Q: The target is a calcineurin-like phosphoesterase domain-containing protein.

Target sequence: MKIQYASDLHLEFHENSRWLKDNPLAAAGDVLILAGDIGYLGDDNYGHHPFWDWCAESFRQTIVIPGNHELYKSFDINDLHEGWQQEIRPNVKACYNCVIQLAPNIDHIASTLWAKIHPWDEYQTERGVTDFHCIRNGQFRLSAQRFNQEHERCREFIERSVVESKARHIIVATHHVPSFELMSDEFKGSPINGAFTSELGDFIASSRIDYWIYGHSHRNINKTIGNTRCICNQLGYTFHGEQSSFRRDAIIEI

Starting nanobody sequence: EVQLVESGGGLVQPGGSLRLSCAASGFTISNYLMAWFRQAPGKEREFVAESFSPDFAFYGASVVGRFTMSRDDSKNTVYLQMNSLRAEDTAVYYCAARFLSYETVSYAYWGQGTLVTVSS

A model of the two together, with the target as the first chain:
């Protein structure tokens, strides 16, 4: 099976939509996994983007993992329960904390993951990171504590699902970065890194996960942790020139 | 040229109401976090309200329940409905805009402000 992957397409921005129209993805895989930040789920026009028609025509199945930008238009984080799904096309759906059997011997574990903000950095992160200004928590802004709480829910779901899987192959996909080993050196020491990255390296190293697909950092860094290949294919913001390492046909064969 | 132009300020009695408008030009507000701030003489600028979508807004503790922010992305305009006004609401009110990106930045665009005076 060929699993194609991409993330951070940011079609909510005209510049990104235009770039992708001029530089289209190739239909190289049997299934497509989108590891978040494709658009705003709360936008009435989200499902009308022609990108979804292309996905539906080109792949047997497309799975979209919500990223933080998916929640930016009136989407309440409390509506994301374990097993949450939203149909975009009959064979294209957004999935949160789901296990999807891609083939008889292949489990895909889909989760946003979020990240873990150290208590020391909470105030600065809440003030400076857009998530805490654009994501709802009921009638309130998302707080660092609620963000960390959701991270713990996602982490527990991923760990349980990996342990319980009977499939020969396990593919995890998250939006947020699962280890600081995957962070670019240019971000080292930033006080807001806890909004992007958590440290699951010990769990990953002791697991039988074949691939962990991630996004969010807008820096394409691949590393093996234990026996797990941590990979990404992020477009990023084209108006900041972040697209240079993006691949139109990134696949894994399993 | 990017501009934010506030209007609707004026003199009002305590308990009265005013509606502020902020018209944006040179950009479309759909991908911007829009906000209202205020500054009373001799005080630091105070957060009043912010909104990224037509359906929802967040408010400062001093104004919650009395003020309502709304936005009309099709008219490129945001509004602040101010009810049950008090003397401490006297300030210059500013509209501000912040573009959403991977990395956060301060509010990039600011209006010149509109004066609200609440006086008996």
């Amino acid at each position: 099976m060929k699993i194609q992957y991409a993330s951070d397409l940011h079609l909510e921005f005209h510049e990104n939509s235009r770039w992708l129209k001029d530089n289209p993805l190739a239909a190289a895989g049997d299934v497509l996994i989108l590891a978040g930040d494709i658009g705003y789920l709360g936008d009435d026009n989200y499902g009308h983007h022609p990108f979804w028609d292309w996905c539906a025509e080109s792949f047997r199945q497309t799975i979209v993992i919500p990223g933080n930008h998916e929640l930016y238009k009136s989407f309440d984080i409390n509506d994301l329960h374990e097993g949450w799904q939203q149909e975009i096309r009959p064979n294209v759906k957004a999935c949160y904390n789901c296990v999807i059997q891609l083939a008889p011997n292949i489990d895909h574990i889909a989760s946003t993951l979020w990240a873990k903000i150290h208590p020391w950095d909470e105030y600065q992160t809440e003030r400076g990171v857009t998530d805490f200004h654009c994501i709802r928590n009921g009638q309130f802004r998302l707080s660092a504590q609620r963000f960390n709480q959701e991270h713990e829910r996602c982490r527990e779901f991923i760990e349980r699902s990996v342990v319980e899987s009977k499939a020969r192959h396990i593919i995890v996909a998250t939006h947020h970065v699962p280890s600081f080993e995957l962070m670019s050196d240019e971000f080292k020491g930033s006080p807001i890194n806890g909004a992007f990255t958590s440290e699951l390296g010990d769990f990953i190293a002791s697991s039988r996960i074949d691939y962990w697909i991630y996004g969010h950092s807008h820096r394409n860094i691949n590393k093996t942790i234990g026996n797990t290949r941590c990979i990404c294919n992020q477009l990023g913001y084209t108006f900041h020139g972040e697209q240079s390492s993006f691949r139109r046909d990134a696949i894994i064969e399993i | 040229e990017v501009q934010l132009v506030e209007s609707g300020g004026g003199l009002v009695q305590p308990g009265g109401s005013l509606r502020l408008s902020c018209a944006a030009s040179g950009f479309t507000i759909s991908n911007y976090l829009m906000a209202w701030f205020r500054q009373a003489p001799g005080k630091e600028r105070e957060f009043v309200a912010e909104s990224f979508s037509p359906d929802f807004a967040f408010y400062g503790a001093s104004v919650v329940g009395r003020f309502t922010m709304s936005r009309d992305d099709s008219k490129n305009t945001v509004y602040l409905q101010m009810n049950s006004l008090r003397a401490e609401d006297t300030a210059v009110y500013y509209c501000a805009a912040r573009f959403l990106s991977y990395e956060t930045v301060s509010y990039a665009y600011w209006g010149q402000g509109t004066l609200v005076t609440v006086s008996s």

A: All structures and binding outcomes here are predictions from assessing modelled interfaces, not measurements.

Q: With each chain numbered sequentially, what does the nanobody's CDR1 mutation Asn31Leu do?

A: It comes out behind the starting design in the prediction. Asn31 hydrogen-bonds to the target's Tyr40 and Glu12 backbone while resting against Phe13. Leucine keeps only the Phe13 contact, so this spot probably needs a polar side chain.

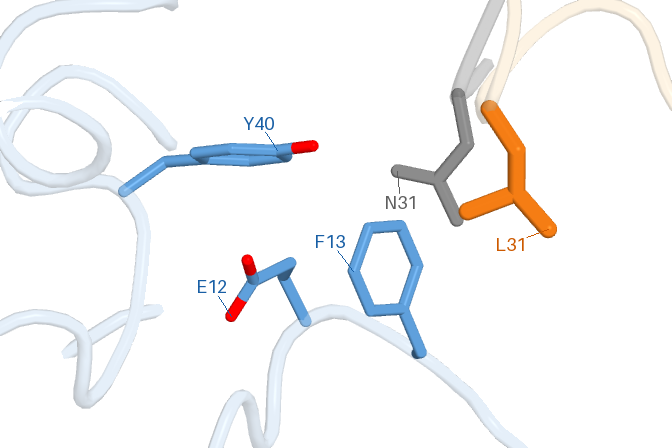
Asn31Leu near the target's Glu12, Phe13 and Tyr40, with the old side chain gray, the new one orange and target residues blue. Each close-up shows one of several predicted models, with close polar atoms joined by dashes; some don't hold up in repeat predictions, and the text doesn't count them.

Q: What about Phe58Leu/Tyr102Phe?

A: The pair comes out far behind, with no reliable docking. Originally, Phe58 in CDR2 lies against the target's Phe140 and Arg141, while Tyr102 in CDR3 meets Phe196, His216, His218 and Tyr237 and hydrogen-bonds to Ser217's backbone. Losing the ring at 58 or the hydroxyl at 102 could be responsible.

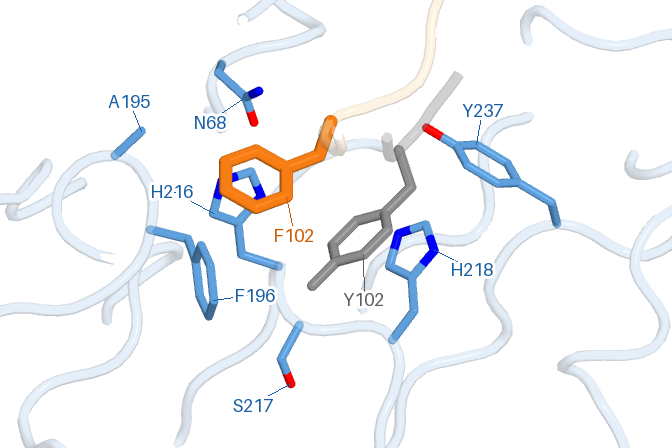
Tyr102Phe with the target's Phe196, His216, Ser217, His218 and Tyr237.

Q: How does Phe52Val in CDR2 fare?

A: It comes out far ahead in the prediction and becomes the working design. Phe52 touches the target's Tyr40, Tyr72, Lys73 and Cys134; valine keeps Lys73 and Cys134 and adds Ser74. In CDR3, Ser101 gains a backbone hydrogen bond to the target's Thr130, and Tyr102 reaches Val129 and Ala195. Less bulk may let the nanobody settle more comfortably.

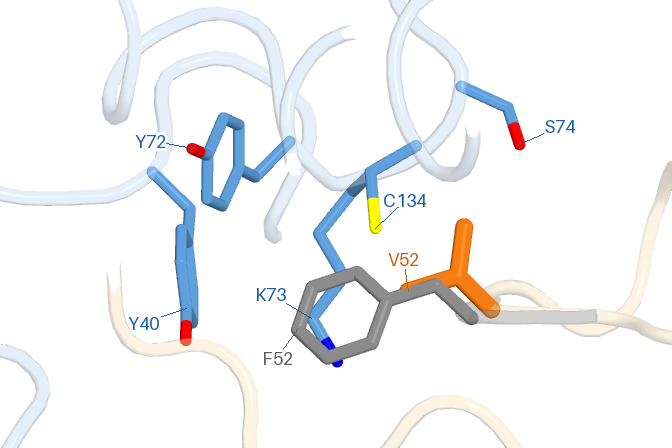
Phe52Val among the target's Tyr40, Tyr72, Lys73, Ser74 and Cys134.

Q: On that design, what does Phe56Leu/Phe99Gly do?

A: The prediction puts it behind. In CDR2, Leu56 keeps the target's Arg136 but loses Gln139. In CDR3, glycine gives up Phe99's contacts with the target's Phe13 and Phe239, and the recent gains at Ser101 and Tyr102 disappear. Either lost ring could matter.

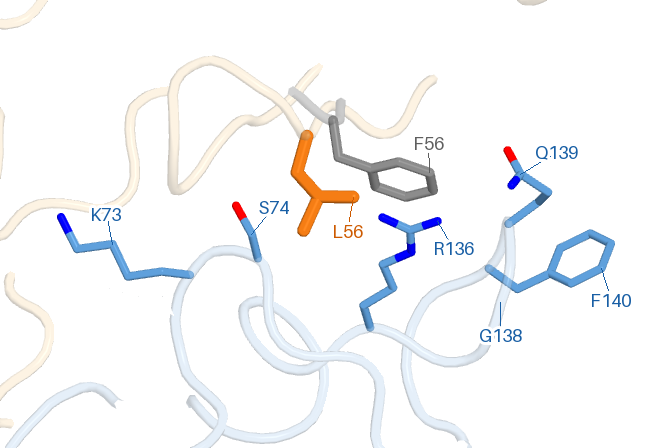
Phe56Leu near the target's Ser74, Arg136, Gln139 and Phe140.

Q: And Val52Phe/Arg98Ala?

A: This comes out about level, so the working design stays. Phe52 again reaches the target's Tyr40 and Tyr72, and the gains at Ser101 and Tyr102 vanish. Alanine in CDR3 loses Arg98's hydrogen bond to the target's His133, which the nanobody's Glu50 now leans on. Ala98 may offset the returning bulk, but the contacts don't clearly explain the tie.

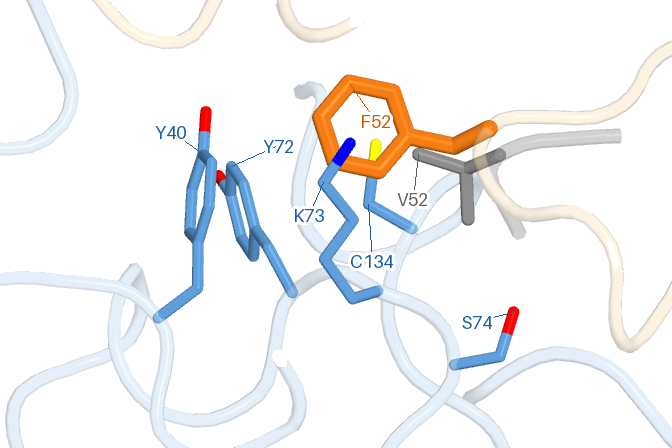
Val52Phe beside the target's Tyr40, Tyr72, Lys73 and Cys134.

Q: Where does Phe58Tyr/Leu100Trp land?

A: Far behind in the prediction, without a dependable binding pose. Phe58 rests on the target's Arg141, and CDR3's Leu100 only grazes its surroundings, including Tyr40, His69 and Tyr72. Both replacements are larger, so crowding is plausible at either site.

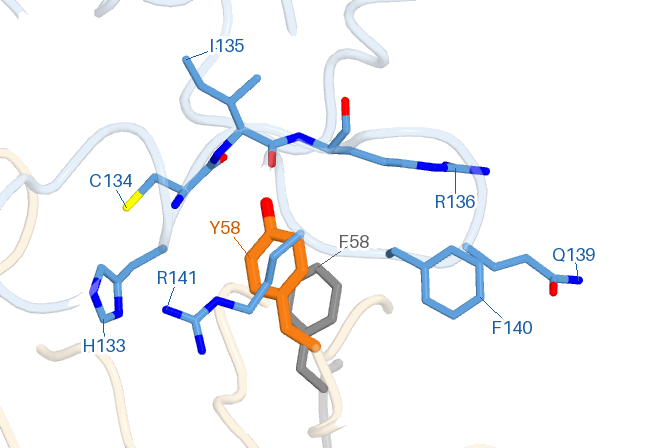
Phe58Tyr near the target's His133, Phe140 and Arg141.

Q: What happens with Ser53Leu/Arg98Asp?

A: It comes out behind. In CDR2, Leu53 touches the target's Lys73 and Ser74 but cannot make serine's hydrogen bond to Ser74. Asp98 reverses the charge and loses the bond to the target's His133. The nanobody's Val105 picks up the target's Gly128 and Thr130, apparently too little to compensate.

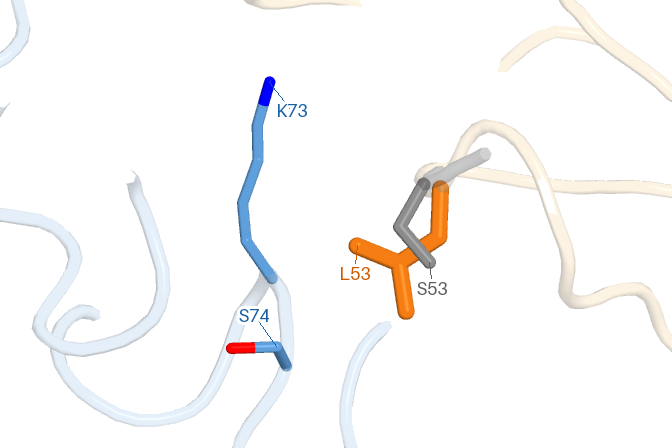
Ser53Leu beside the target's Lys73 and Ser74.

Q: How about Asn31Leu/Phe58Tyr?

A: Together they come out far behind, and the model finds no convincing placement. Leucine removes Asn31's means of hydrogen-bonding to the target's Glu12 and Tyr40, while tyrosine adds a hydroxyl to the ring on Arg141. Asn31Leu already fares worse alone, so Tyr58's share is uncertain.

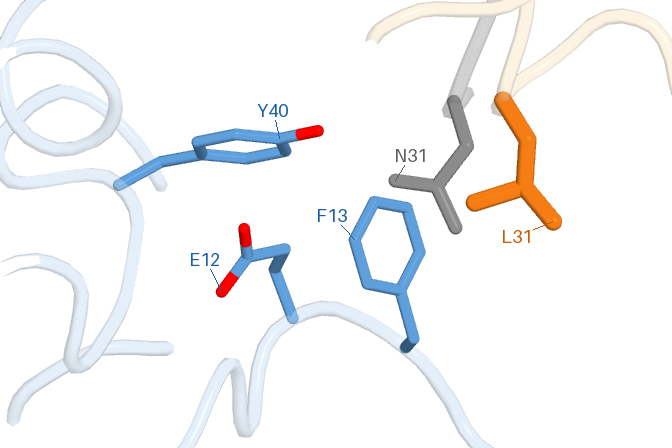
Asn31Leu alongside the target's Glu12, Phe13 and Tyr40.

Q: What does Val52Trp do?

A: The prediction leaves it far behind, with no trustworthy pose. Valine fits against the target's Lys73, Ser74 and Cys134, where tryptophan is probably too large. That agrees with valine's earlier advantage over phenylalanine.

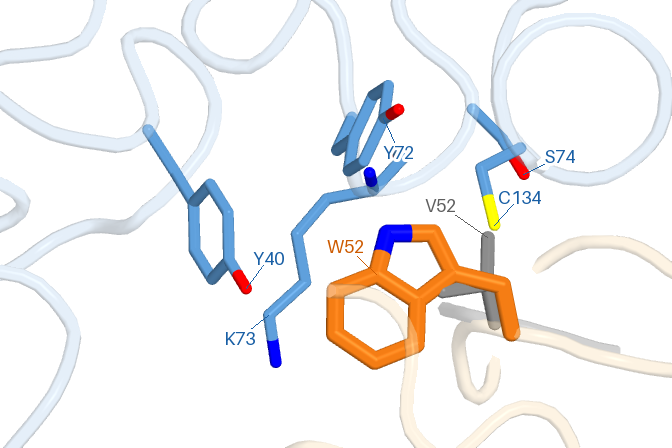
Val52Trp among the target's Tyr40, Tyr72, Lys73, Ser74 and Cys134.

Q: And Phe56Gln/Tyr102Leu?

A: This pair comes out behind. Gln56 trades the target's Gln139 for Ser74 and keeps Arg136. Leu102 retains the target's Phe196 and His216 and its backbone bond to Tyr237, but loses Val129 and Ala195. Both mutations remove a flat aromatic surface, and their effects can't be separated.

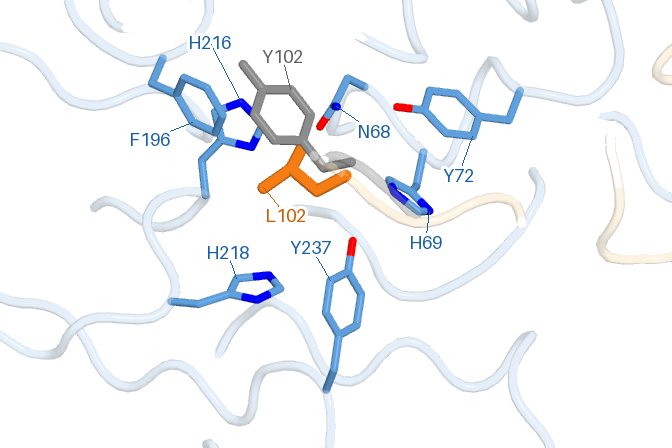
Tyr102Leu near the target's Phe196, His216 and Tyr237.

Q: What about Phe56Gly alone?

A: It falls behind in the prediction. Phenylalanine's contacts with the target's Arg136 and Gln139 go unreplaced, and the nanobody's Glu50 loses its hydrogen bond to the target's His133. This single mutation suggests the ring contributes, though glycine may also loosen the loop.

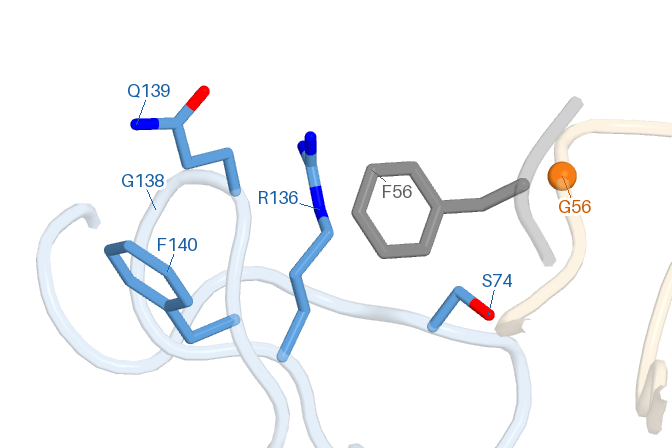
Phe56Gly near the target's Arg136, Gln139 and Phe140.

Q: How does Phe58Arg/Ser101Trp do?

A: It comes out far behind and cannot be docked with confidence. Arginine would put a positive charge where Phe58 meets the target's positive Arg141. Tryptophan would add bulk where little Ser101 touches the target's Tyr237 and bonds through its backbone to Thr130. Repulsion, crowding or both could explain it.

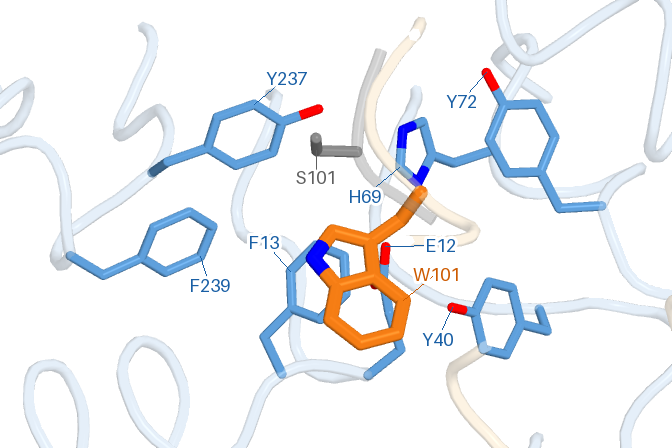
Ser101Trp, laid onto the earlier design's pose, near the target's Phe13, His69, Tyr237 and Phe239.

Q: What does Phe56Trp/Tyr102Phe give?

A: It comes out ahead in the prediction, and both mutations join Val52 in the working design. Trp56 keeps the target's Arg136 and exchanges Gln139 for Ser74, Phe140 and Arg141; its broad ring suits aromatic and arginine neighbours. Phe102 loses tyrosine's hydrogen bond to the target's Ala195 but keeps its packing and gains backbone bonding to Thr130. The nanobody's Glu103 also reaches the target's Ile192. Neither mutation can take the credit alone.

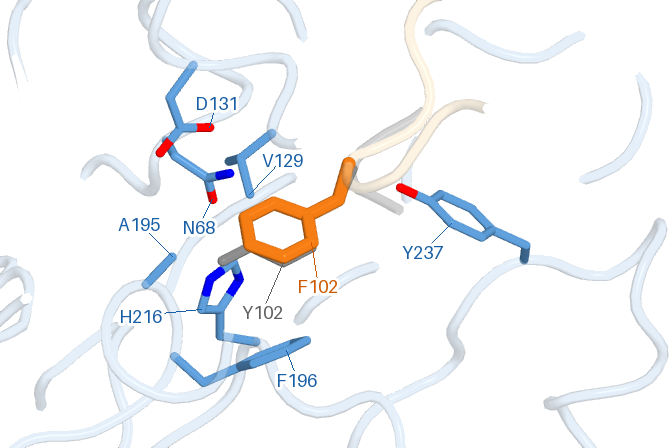
Tyr102Phe among the target's Val129, Ala195, Phe196, His216 and Tyr237.

Q: From there, what does Val52Phe/Phe102Tyr do?

A: It comes out far behind. Phe52 reaches the target's Tyr40 but loses Ser74 and the backbone bond to Lys73. Tyr102 shifts toward the target's His218, giving up Val129, Ala195, His216 and Thr130. Trp56 is still present, so it appears insufficient with both original residues restored.

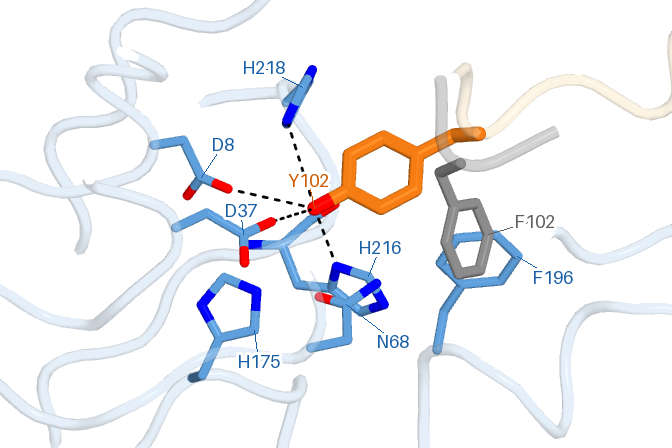
Phe102Tyr near the target's Asn68, Phe196, His216 and His218.

Q: And Trp56Ser/Phe102Gly?

A: The prediction places it behind the working design. Ser56 hydrogen-bonds to the target's Ser74 but leaves Arg136, Phe140 and Arg141. Gly102 merely brushes the target, without phenylalanine's packing on Val129, Ala195, Phe196 and His216. The new bond seems a poor exchange for the rings.

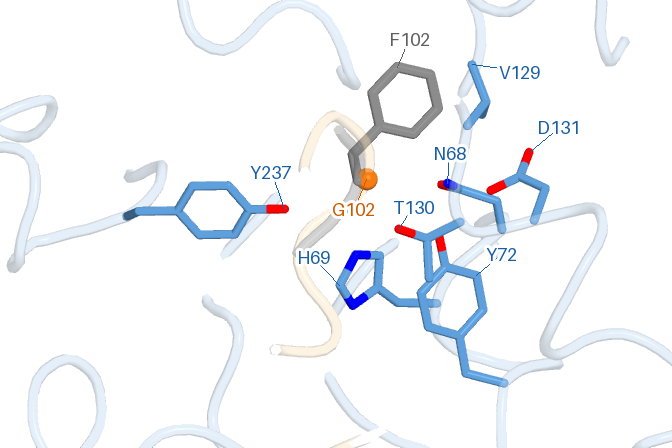
Phe102Gly near the target's His69, Tyr72, Val129, Thr130 and Tyr237.

Q: Which design is best overall?

A: The one carrying Phe52Val/Phe56Trp/Tyr102Phe, which comes out far ahead of the start in the prediction and has a confidently modelled interface.

Final sequence: EVQLVESGGGLVQPGGSLRLSCAASGFTISNYLMAWFRQAPGKEREFVAESVSPDWAFYGASVVGRFTMSRDDSKNTVYLQMNSLRAEDTAVYYCAARFLSFETVSYAYWGQGTLVTVSS

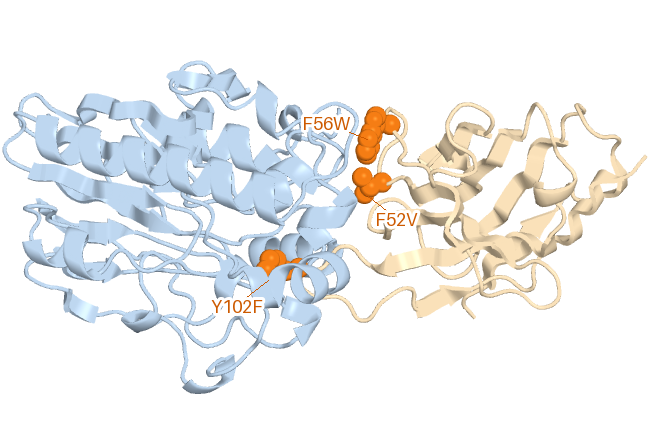
The whole final complex, with the target pale blue, the nanobody pale orange and side chains that differ from the start as orange spheres.

Q: What does this target want from a binder?

A: The predictions favor a compact hydrophobic residue at nanobody position 52, against the target's Lys73, Ser74 and Cys134, and a polar Asn31 bonding to Glu12 and Tyr40. They favor aromatics at 56, against the target's Arg136, Phe140 and Arg141, and at 102, against Val129, Ala195, Phe196 and His216, with tryptophan and phenylalanine the best pairing tried.

The best design also keeps Phe58 on the target's Arg141, Phe99 on Phe13 and Phe239, and Ser53 bonded to Ser74, though these are only tested in paired mutations. Its Glu50, never varied, forms a salt bridge with the target's Arg141.

The predictions argue against bulk at 52, leucine at 31 and stripping the ring from 56. More tentatively, they discourage replacing Phe58, shrinking 102 or putting tryptophan at 100 or 101.